# Editing an antibody against a viral PD(D/E)XK endonuclease domain-containing protein

The binder, an antibody Fv, covers a surface of short helices, strands and loops where hydrophobic side chains lie among lysines. The target is a viral PD(D/E)XK endonuclease domain-containing protein, possibly just one domain of it. All structures and binding outcomes here are computed predictions, and none comes from experiment.

Target sequence: MTTNIIGCIAEYKFAVFAMERGLQVSFPLLNTSPYDCIVESKTGLYKIQIKSVKKTRKNNRVFLRHADGKSYKNKDVDFFAVYFERMNGFFIFRYADVKQSVKLDSKKYLKNFNNFALL

Starting antibody: VH: QVQLVQSGAEVKKPGSSVKVSCKASGGSFSDYIWGWVRQAPGQGLEWVGSVIPEFGITNYARKFQGRVTITADKSSNIAYMELTSLRFEDTAVYYCARGRETSDDNLISFLGGGLEVWGQGTTVTVSS VL: QSALTQPPSASGSPGQSVTISCTGTYNDDEDYYFVSWYQQHAGKVPKLMIFEDSKRPSGVPDRFSGSKSGNTASLTVSGLQAEDEADYYCSSLIISRKITVFGGGTKLTVL

A model of the two together, with the target as the first chain:
Amino acid sequence: MTTNIIGCIAEYKFAVFAMERGLQVSFPLLNTSPYDCIVESKTGLYKIQIKSVKKTRKNNRVFLRHADGKSYKNKDVDFFAVYFERMNGFFIFRYADVKQSVKLDSKKYLKNFNNFALL
Amino acid sequence: QVQLVQSGAEVKKPGSSVKVSCKASGGSFSDYIWGWVRQAPGQGLEWVGSVIPEFGITNYARKFQGRVTITADKSSNIAYMELTSLRFEDTAVYYCARGRETSDDNLISFLGGGLEVWGQGTTVTVSS
Amino acid sequence: QSALTQPPSASGSPGQSVTISCTGTYNDDEDYYFVSWYQQHAGKVPKLMIFEDSKRPSGVPDRFSGSKSGNTASLTVSGLQAEDEADYYCSSLIISRKITVFGGGTKLTVL
Repeated sequence: MTTNIIGCIAEYKFAVFAMERGLQVSFPLLNTSPYDCIVESKTGLYKIQIKSVKKTRKNNRVFLRHADGKSYKNKDVDFFAVYFERMNGFFIFRYADVKQSVKLDSKKYLKNFNNFALL
Repeated sequence: QVQLVQSGAEVKKPGSSVKVSCKASGGSFSDYIWGWVRQAPGQGLEWVGSVIPEFGITNYARKFQGRVTITADKSSNIAYMELTSLRFEDTAVYYCARGRETSDDNLISFLGGGLEVWGQGTTVTVSS
Repeated sequence: QSALTQPPSASGSPGQSVTISCTGTYNDDEDYYFVSWYQQHAGKVPKLMIFEDSKRPSGVPDRFSGSKSGNTASLTVSGLQAEDEADYYCSSLIISRKITVFGGGTKLTVL
């Protein structure tokens, strides 16, 4: 399966999970956007970058970087939403709270799992 | 050997509340899942919810959402379950139980280990 | 009602093997994950027999084995003994909500 299809599926899953929790989700018309979607919550409008980890993947460390390895800029991303297929849910990370990568299956991220209230 | 001792039996009227305690002794408290399971007379086991004291995270079964509050006091090693707006069908034995110890920093094993240590149960009877 | 279906009863003679099934009713927006099995003798608290589909806690005899294929988990009790007469419950984690559901239970009778 191509990375474009996997990314598209994760974006639709994010929208469904977010709307089930009362959030509004908007997608850019152009695929050149530095973020994947905008979420409107009670506290504001936030730029979301979406990543995914397939359940067949053995290494659960996710790099929160562009495909070319460059860092995202704080002006371009407010939150990362990482779909973890093995748990059928999203880890929500504020840009400022995370570094270059996260080990998704660490217990310290229990508070981030499906915690859309962070948005 | 961790031991779980629960508070004594309670008789309550419909519409009132009950708060059951579960004291852990002889072992660690904070870095475990603490589950609450009830069993009505002659019936099977039913999940109520859980708390993970280390993170202050609670999860409730949909049936109890809005009526249950599960808390933990790390200073005293006591977990609590409070159920409000009691109904006759809430008559049951309420168990607390602690999840299995995991040595790995692994979220999936932590959540999937089942409930290994059980309290003696607290009978809650709702009658008018 | 429970989303995990177990037969209400099962039986076997001493020395035989008995298998108890636990079948999940799949919810469109939730996946069942990690099956545990509990044994409960009359008037006693439950005891964890199997976790993570097939693993045994320390002290549980290897004649208790668990497996899972598709939506169906199985507990097999081999070399059946009189003390195995009890109620048996499966449970599964709904991982997206971090909650557990129980099956309705199976009364195992040793003939």

Numbering runs sequentially along each chain. Binder residues are marked VH or VL; all others belong to the target. Each step edits the running best, initially the starting antibody, and is compared with it.

## Step 1: VH F55L/I57R

What follows from a leucine and an arginine in CDR-H2?

Prediction: The design ranks far worse and is dropped. VH F55 and VH I57 originally rest against helical L110, with VH I57 also reaching K111. The variant has no dependable pose. Arginine may be unwelcome beside lysine, though neither edit is isolated.

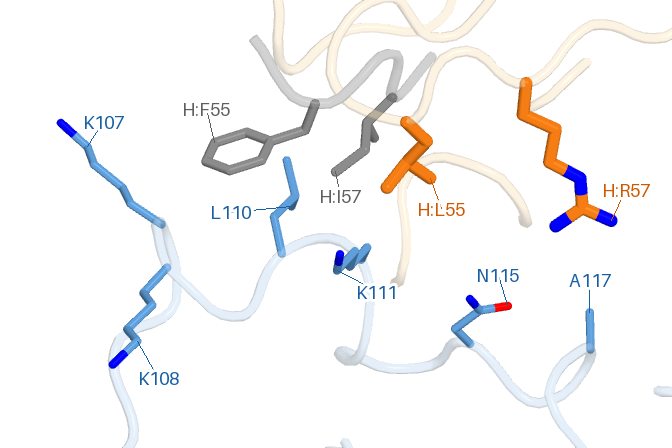
VH F55L/I57R near target K107, L110 and K111, with old side chains gray, new ones orange and target residues blue. In every panel, a dashed line is a polar contact in that particular model; a bond that most other predictions lack is treated as absent in the text.

## Step 2: VH L107D/F110Y

How does CDR-H3 fare with more polar side chains?

Prediction: This pair ranks far worse. VH L107 nestles among M87, F91, D105, K107 and L110, forming a backbone hydrogen bond with D105, while VH F110 lies against K107. The new pose is uncertain, but burying aspartate in that largely hydrophobic pocket is plausibly costly.

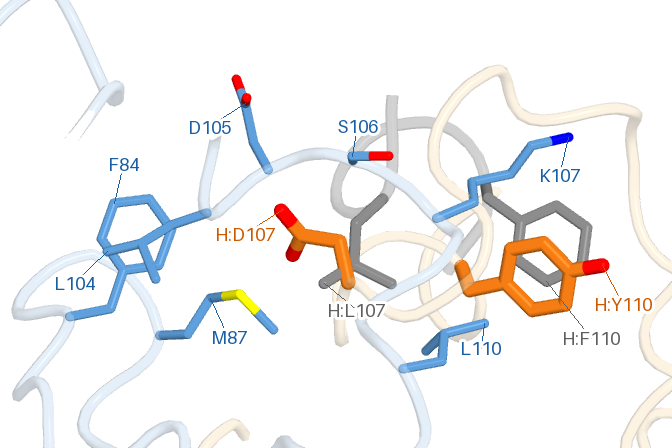
VH L107D/F110Y laid onto the earlier pose, near target M87, D105, K107 and L110.

## Step 3: VH D105R/F110Q, VL I95F

What happens when CDR-H3 and CDR-L3 change together?

Prediction: The combination ranks far worse. VH D105 originally hydrogen-bonds to S106 and the K107 backbone, VH F110 meets K107, and VL I95 touches M87. No reliable placement emerges. Arginine cannot accept hydrogen bonds as aspartate does, one possible cause among several.

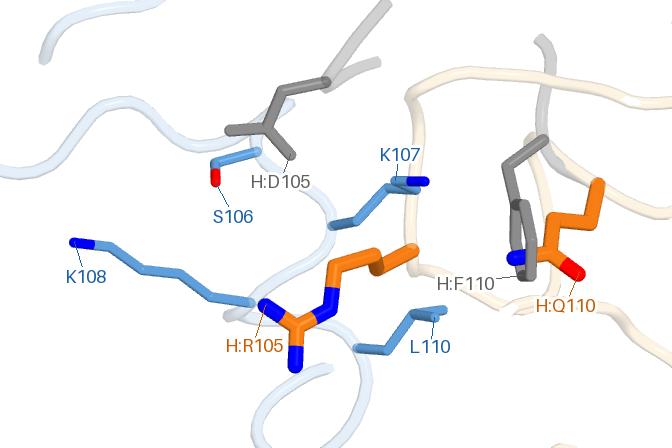
VH D105R/F110Q laid onto the earlier pose, near target S106, K107 and L110.

## Step 4: VH L107K

Does lysine suit this CDR-H3 position?

Prediction: It ranks far worse, with the binding pose unresolved. This lone edit suggests that a charge is poorly accommodated where leucine meets M87, F91 and L110.

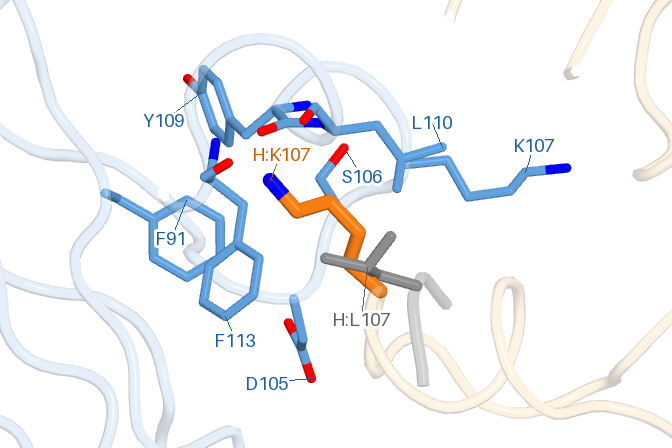
VH L107K laid onto the earlier pose, near target F91, D105, K107 and L110.

## Step 5: VH I52E/N106W

What do glutamate in CDR-H2 and tryptophan in CDR-H3 bring?

Prediction: Together they rank far worse. VH I52 only grazes L110, and VH N106 brushes D105 and K107. These faint contacts and the variant's uncertain placement leave the drop unexplained.

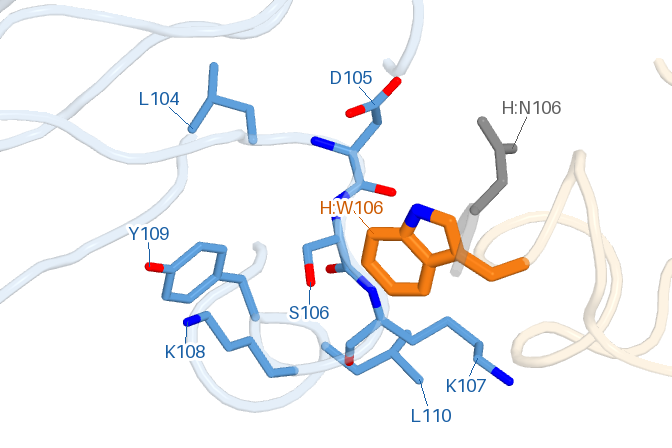
VH N106W laid onto the earlier pose, near target D105, S106 and K107.

## Step 6: VH F110L

Can leucine stand in for this CDR-H3 ring?

Prediction: The variant ranks far worse and cannot be placed reliably. Phenylalanine's flat face may fit along K107 in a way that leucine's does not, although both are hydrophobic.

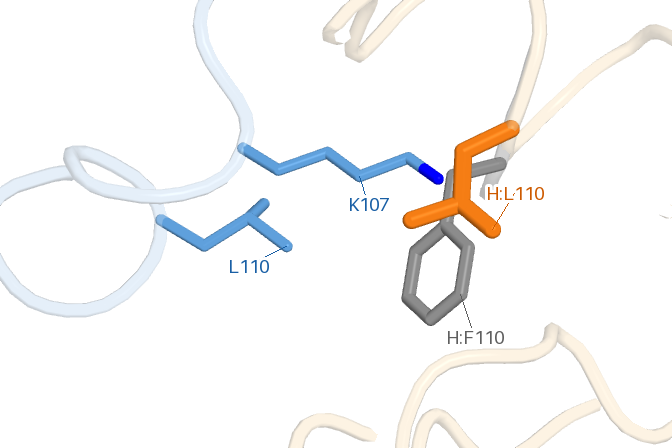
VH F110L beside target K107 and L110.

## Step 7: VH L107F, VL I95T

How do a larger CDR-H3 residue and a smaller CDR-L3 residue combine?

Prediction: The result ranks worse, with a doubtful pose. Both original residues contact M87. Phenylalanine might crowd the pocket, or threonine might offer too little nonpolar surface.

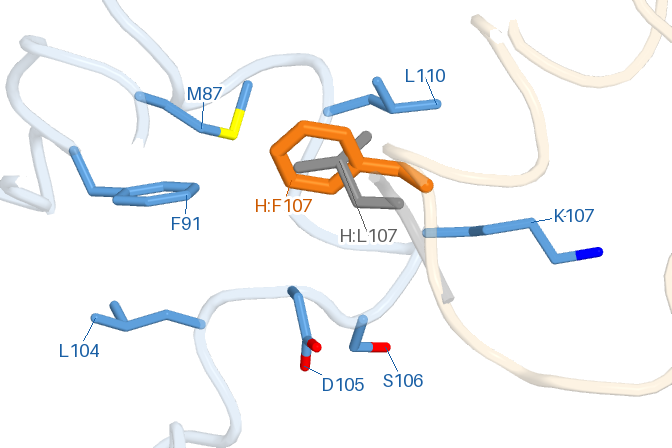
VH L107F near target M87, F91 and L110.

## Step 8: VH D105T, VL D29N/Y33E

What comes of rearranging charges in CDR-H3 and CDR-L1?

Prediction: This set ranks far worse and yields no trustworthy pose. VL D29N removes a like charge near E20, and VL Y33E replaces a glancing contact with R86. Both sound reasonable, but losing the VH D105 carboxylate beside S106 and K107 may outweigh any benefit.

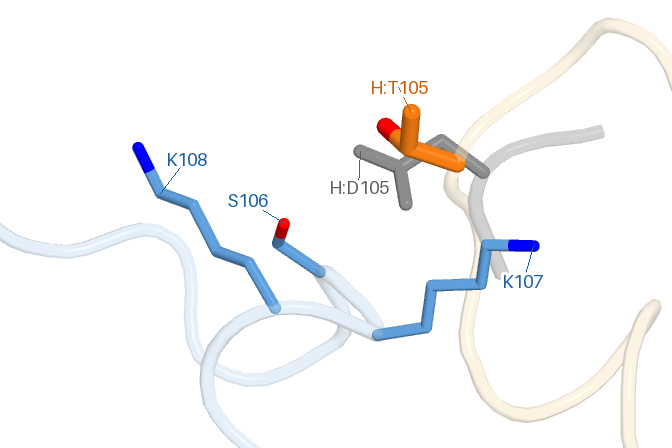
VH D105T near target S106, K107 and K108.

## Step 9: VH D105W/N106W/L107M

What if three consecutive CDR-H3 residues grow?

Prediction: The design ranks far worse, so the starting antibody remains the running best. This stretch normally hydrogen-bonds along D105 to K107 and fills the pocket. Bulky tryptophans could disrupt that fit, though the pose is too uncertain to tell.

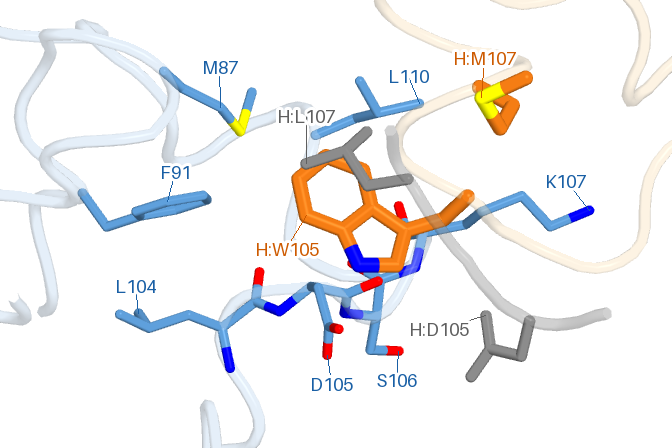
VH D105W/L107M laid onto the earlier pose, near target M87, F91, S106 and K107.

## Step 10: VH I57V/L107I, VL S96N

How do conservative edits in CDR-H2, CDR-H3 and CDR-L3 fare?

Prediction: They rank better, and all three enter the running best. VH V57 retains L110 and K111. VH I107 keeps the pocket and its backbone bond, trading contact with K107 for S106. VL N96 preserves a backbone hydrogen bond to N114.

Elsewhere, VH F55 reaches K107, the VH D105 backbone bonds to K103, and VL K98 bonds to the L110 backbone. The interface may settle more snugly, but no single edit can take the credit.

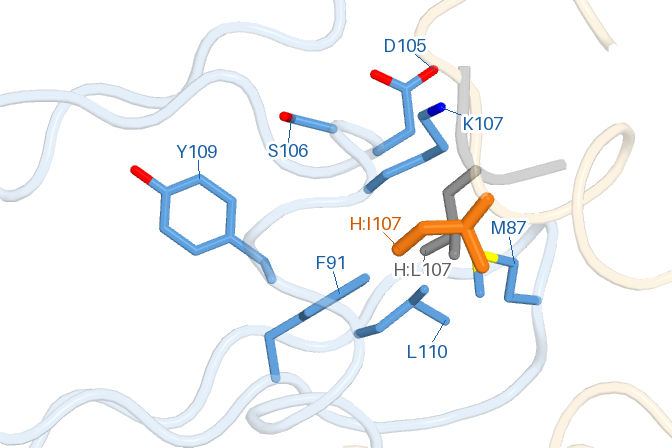
VH L107I among target M87, F91, D105, S106 and L110.

## Step 11: VL I95L

Does side-chain branching matter here in CDR-L3?

Prediction: Leucine ranks far worse and is discarded. Isoleucine leans on M87, whereas its isomer leaves the pose undetermined. Shape appears to matter, either against M87 or within the antibody loop.

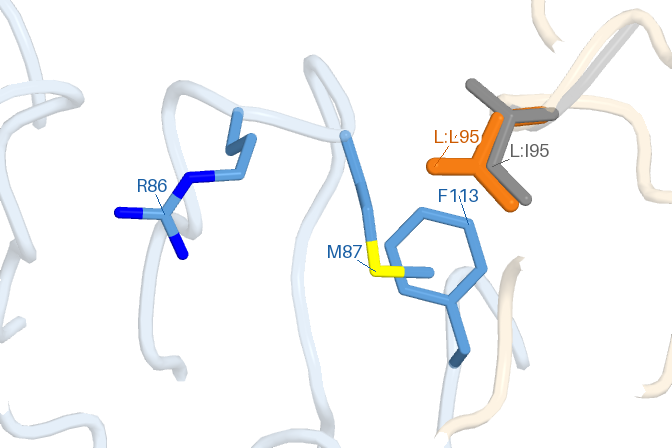
VL I95L laid onto the earlier pose, near target R86, M87 and F113.

## Step 12: VH F55L, VL K98I

What do aliphatic replacements do in CDR-H2 and CDR-L3?

Prediction: This pair ranks better and becomes the running best. VH L55 keeps L110 but gives up K107 and K108. VL I98 still contacts F113, without lysine's hydrogen bonds to the L110 and F113 backbones. Meanwhile, VH I107 gains K107, and VH I108 gains F84 and R86.

Improved hydrophobic packing may repay the lost bonds. VH F55L also appeared in step 1, so its setting or partner edit evidently matters.

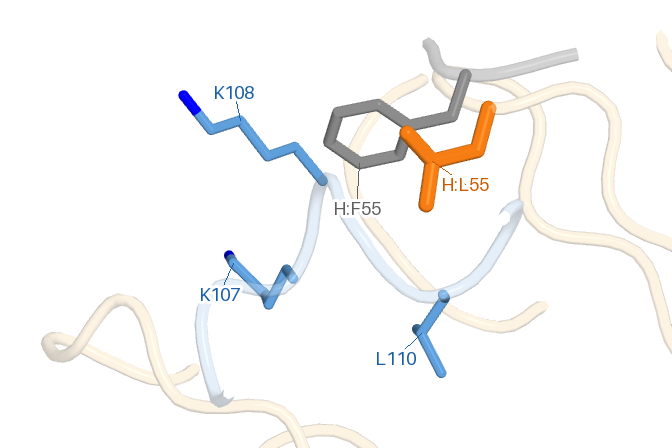
VH F55L beside target K107, K108 and L110.

## Step 13: VH D104E

What does a longer acid do in CDR-H3?

Prediction: It ranks about the same and is not kept. Aspartate just skims K107, and glutamate makes no lasting target contact, suggesting little is at stake.

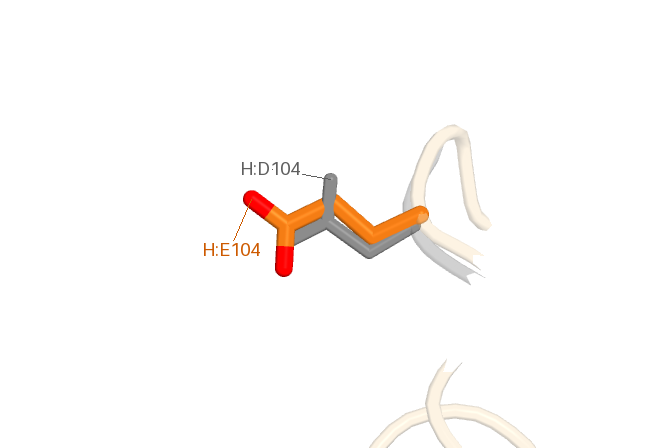
VH D104E, with no target residue close enough to be drawn.

## Step 14: VH L55Y/V57I/I107L

How does a CDR-H2 tyrosine fare alongside two restored residues?

Prediction: The ranking is essentially level, and the running best stays. VH Y55 adds K111 to L110, VH I57 shifts from K111 to L110, and VH L107 holds the pocket without S106.

VH D105 exchanges its backbone bond to K103 for one to the K107 backbone. VL I95 gains R86 and VL I98 gains M87, while VH I108 loses F84 and R86. These trades seem to cancel.

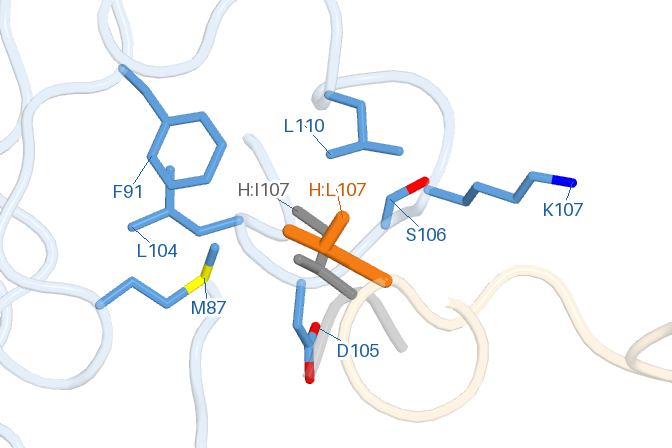
VH I107L among target M87, F91, D105, K107 and L110.

## Step 15: VL E30Y

What follows from replacing a CDR-L1 acid with tyrosine?

Prediction: The design ranks better and takes over as the running best. Glutamate only brushes K55, and tyrosine has no persistent target contact, so the contacts do not explain the gain.

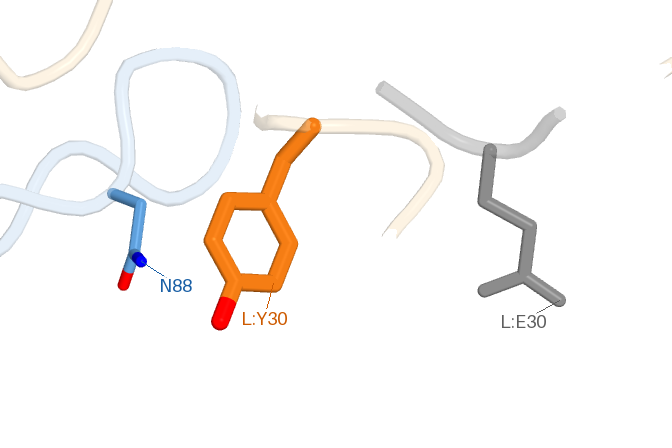
VL E30Y near target N88, with the old binder laid onto the new pose.

## Step 16: VH L55V/D105H

How do valine in CDR-H2 and histidine in CDR-H3 work out?

Prediction: They rank far worse and are dropped. VH V55 touches K107 instead of K108 and L110. VH H105 merely grazes target D105, lacking the bonds to K103, S106 and K107.

VH N106 loses its hydrogen bond to D105, and VH I107 leaves M87 and F91. New contacts from VH V57 to L110 and VL I98 to M87 apparently cannot compensate. Losing the aspartate may loosen CDR-H3, although it is not tested alone.

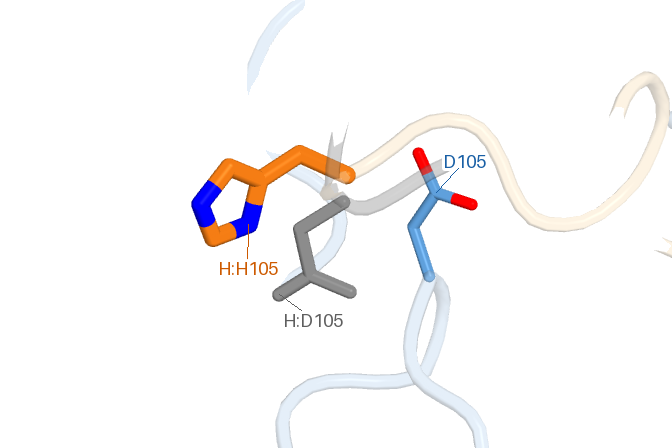
VH D105H near target D105, with the old binder laid onto the new pose.

## The resulting design

The overall best comes from step 15 and carries VH F55L/I57V/L107I and VL E30Y/S96N/K98I. It ranks far better than the start, with a confidently predicted interface.

Final antibody: VH: QVQLVQSGAEVKKPGSSVKVSCKASGGSFSDYIWGWVRQAPGQGLEWVGSVIPELGVTNYARKFQGRVTITADKSSNIAYMELTSLRFEDTAVYYCARGRETSDDNIISFLGGGLEVWGQGTTVTVSS VL: QSALTQPPSASGSPGQSVTISCTGTYNDDYDYYFVSWYQQHAGKVPKLMIFEDSKRPSGVPDRFSGSKSGNTASLTVSGLQAEDEADYYCSSLIINRIITVFGGGTKLTVL

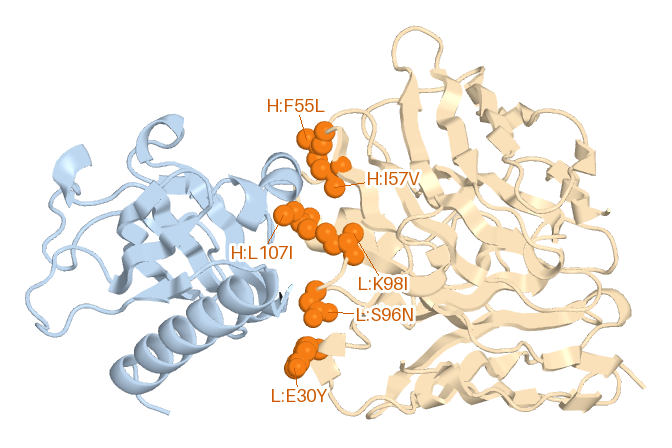
The whole final complex, with the target pale blue, the binder pale orange and side chains that differ from the start as orange spheres.

## What this target wants from a binder

The predictions favor a CDR-H3 anchor: isoleucine or leucine at VH 107 in the M87, F91 and L110 pocket, with aspartate at VH 105 bonding to S106 and the K107 backbone. They also favor phenylalanine at VH 110 against K107 and isoleucine at VL 95 against M87.

Around this core, the best model uses hydrophobic side chains at VH 55, 57, 108 and 111, and isoleucine at VL 98 against F113. VH D31 forms a salt bridge with K107, and VL N96 meets N88 and N114. Tyrosine is favored at VL 30 for reasons that remain unclear.

The predictions argue against charge at VH 107 and against leucine at VH 110 or VL 95. Every design replacing VH D105 also ranks far worse, though always with other edits present.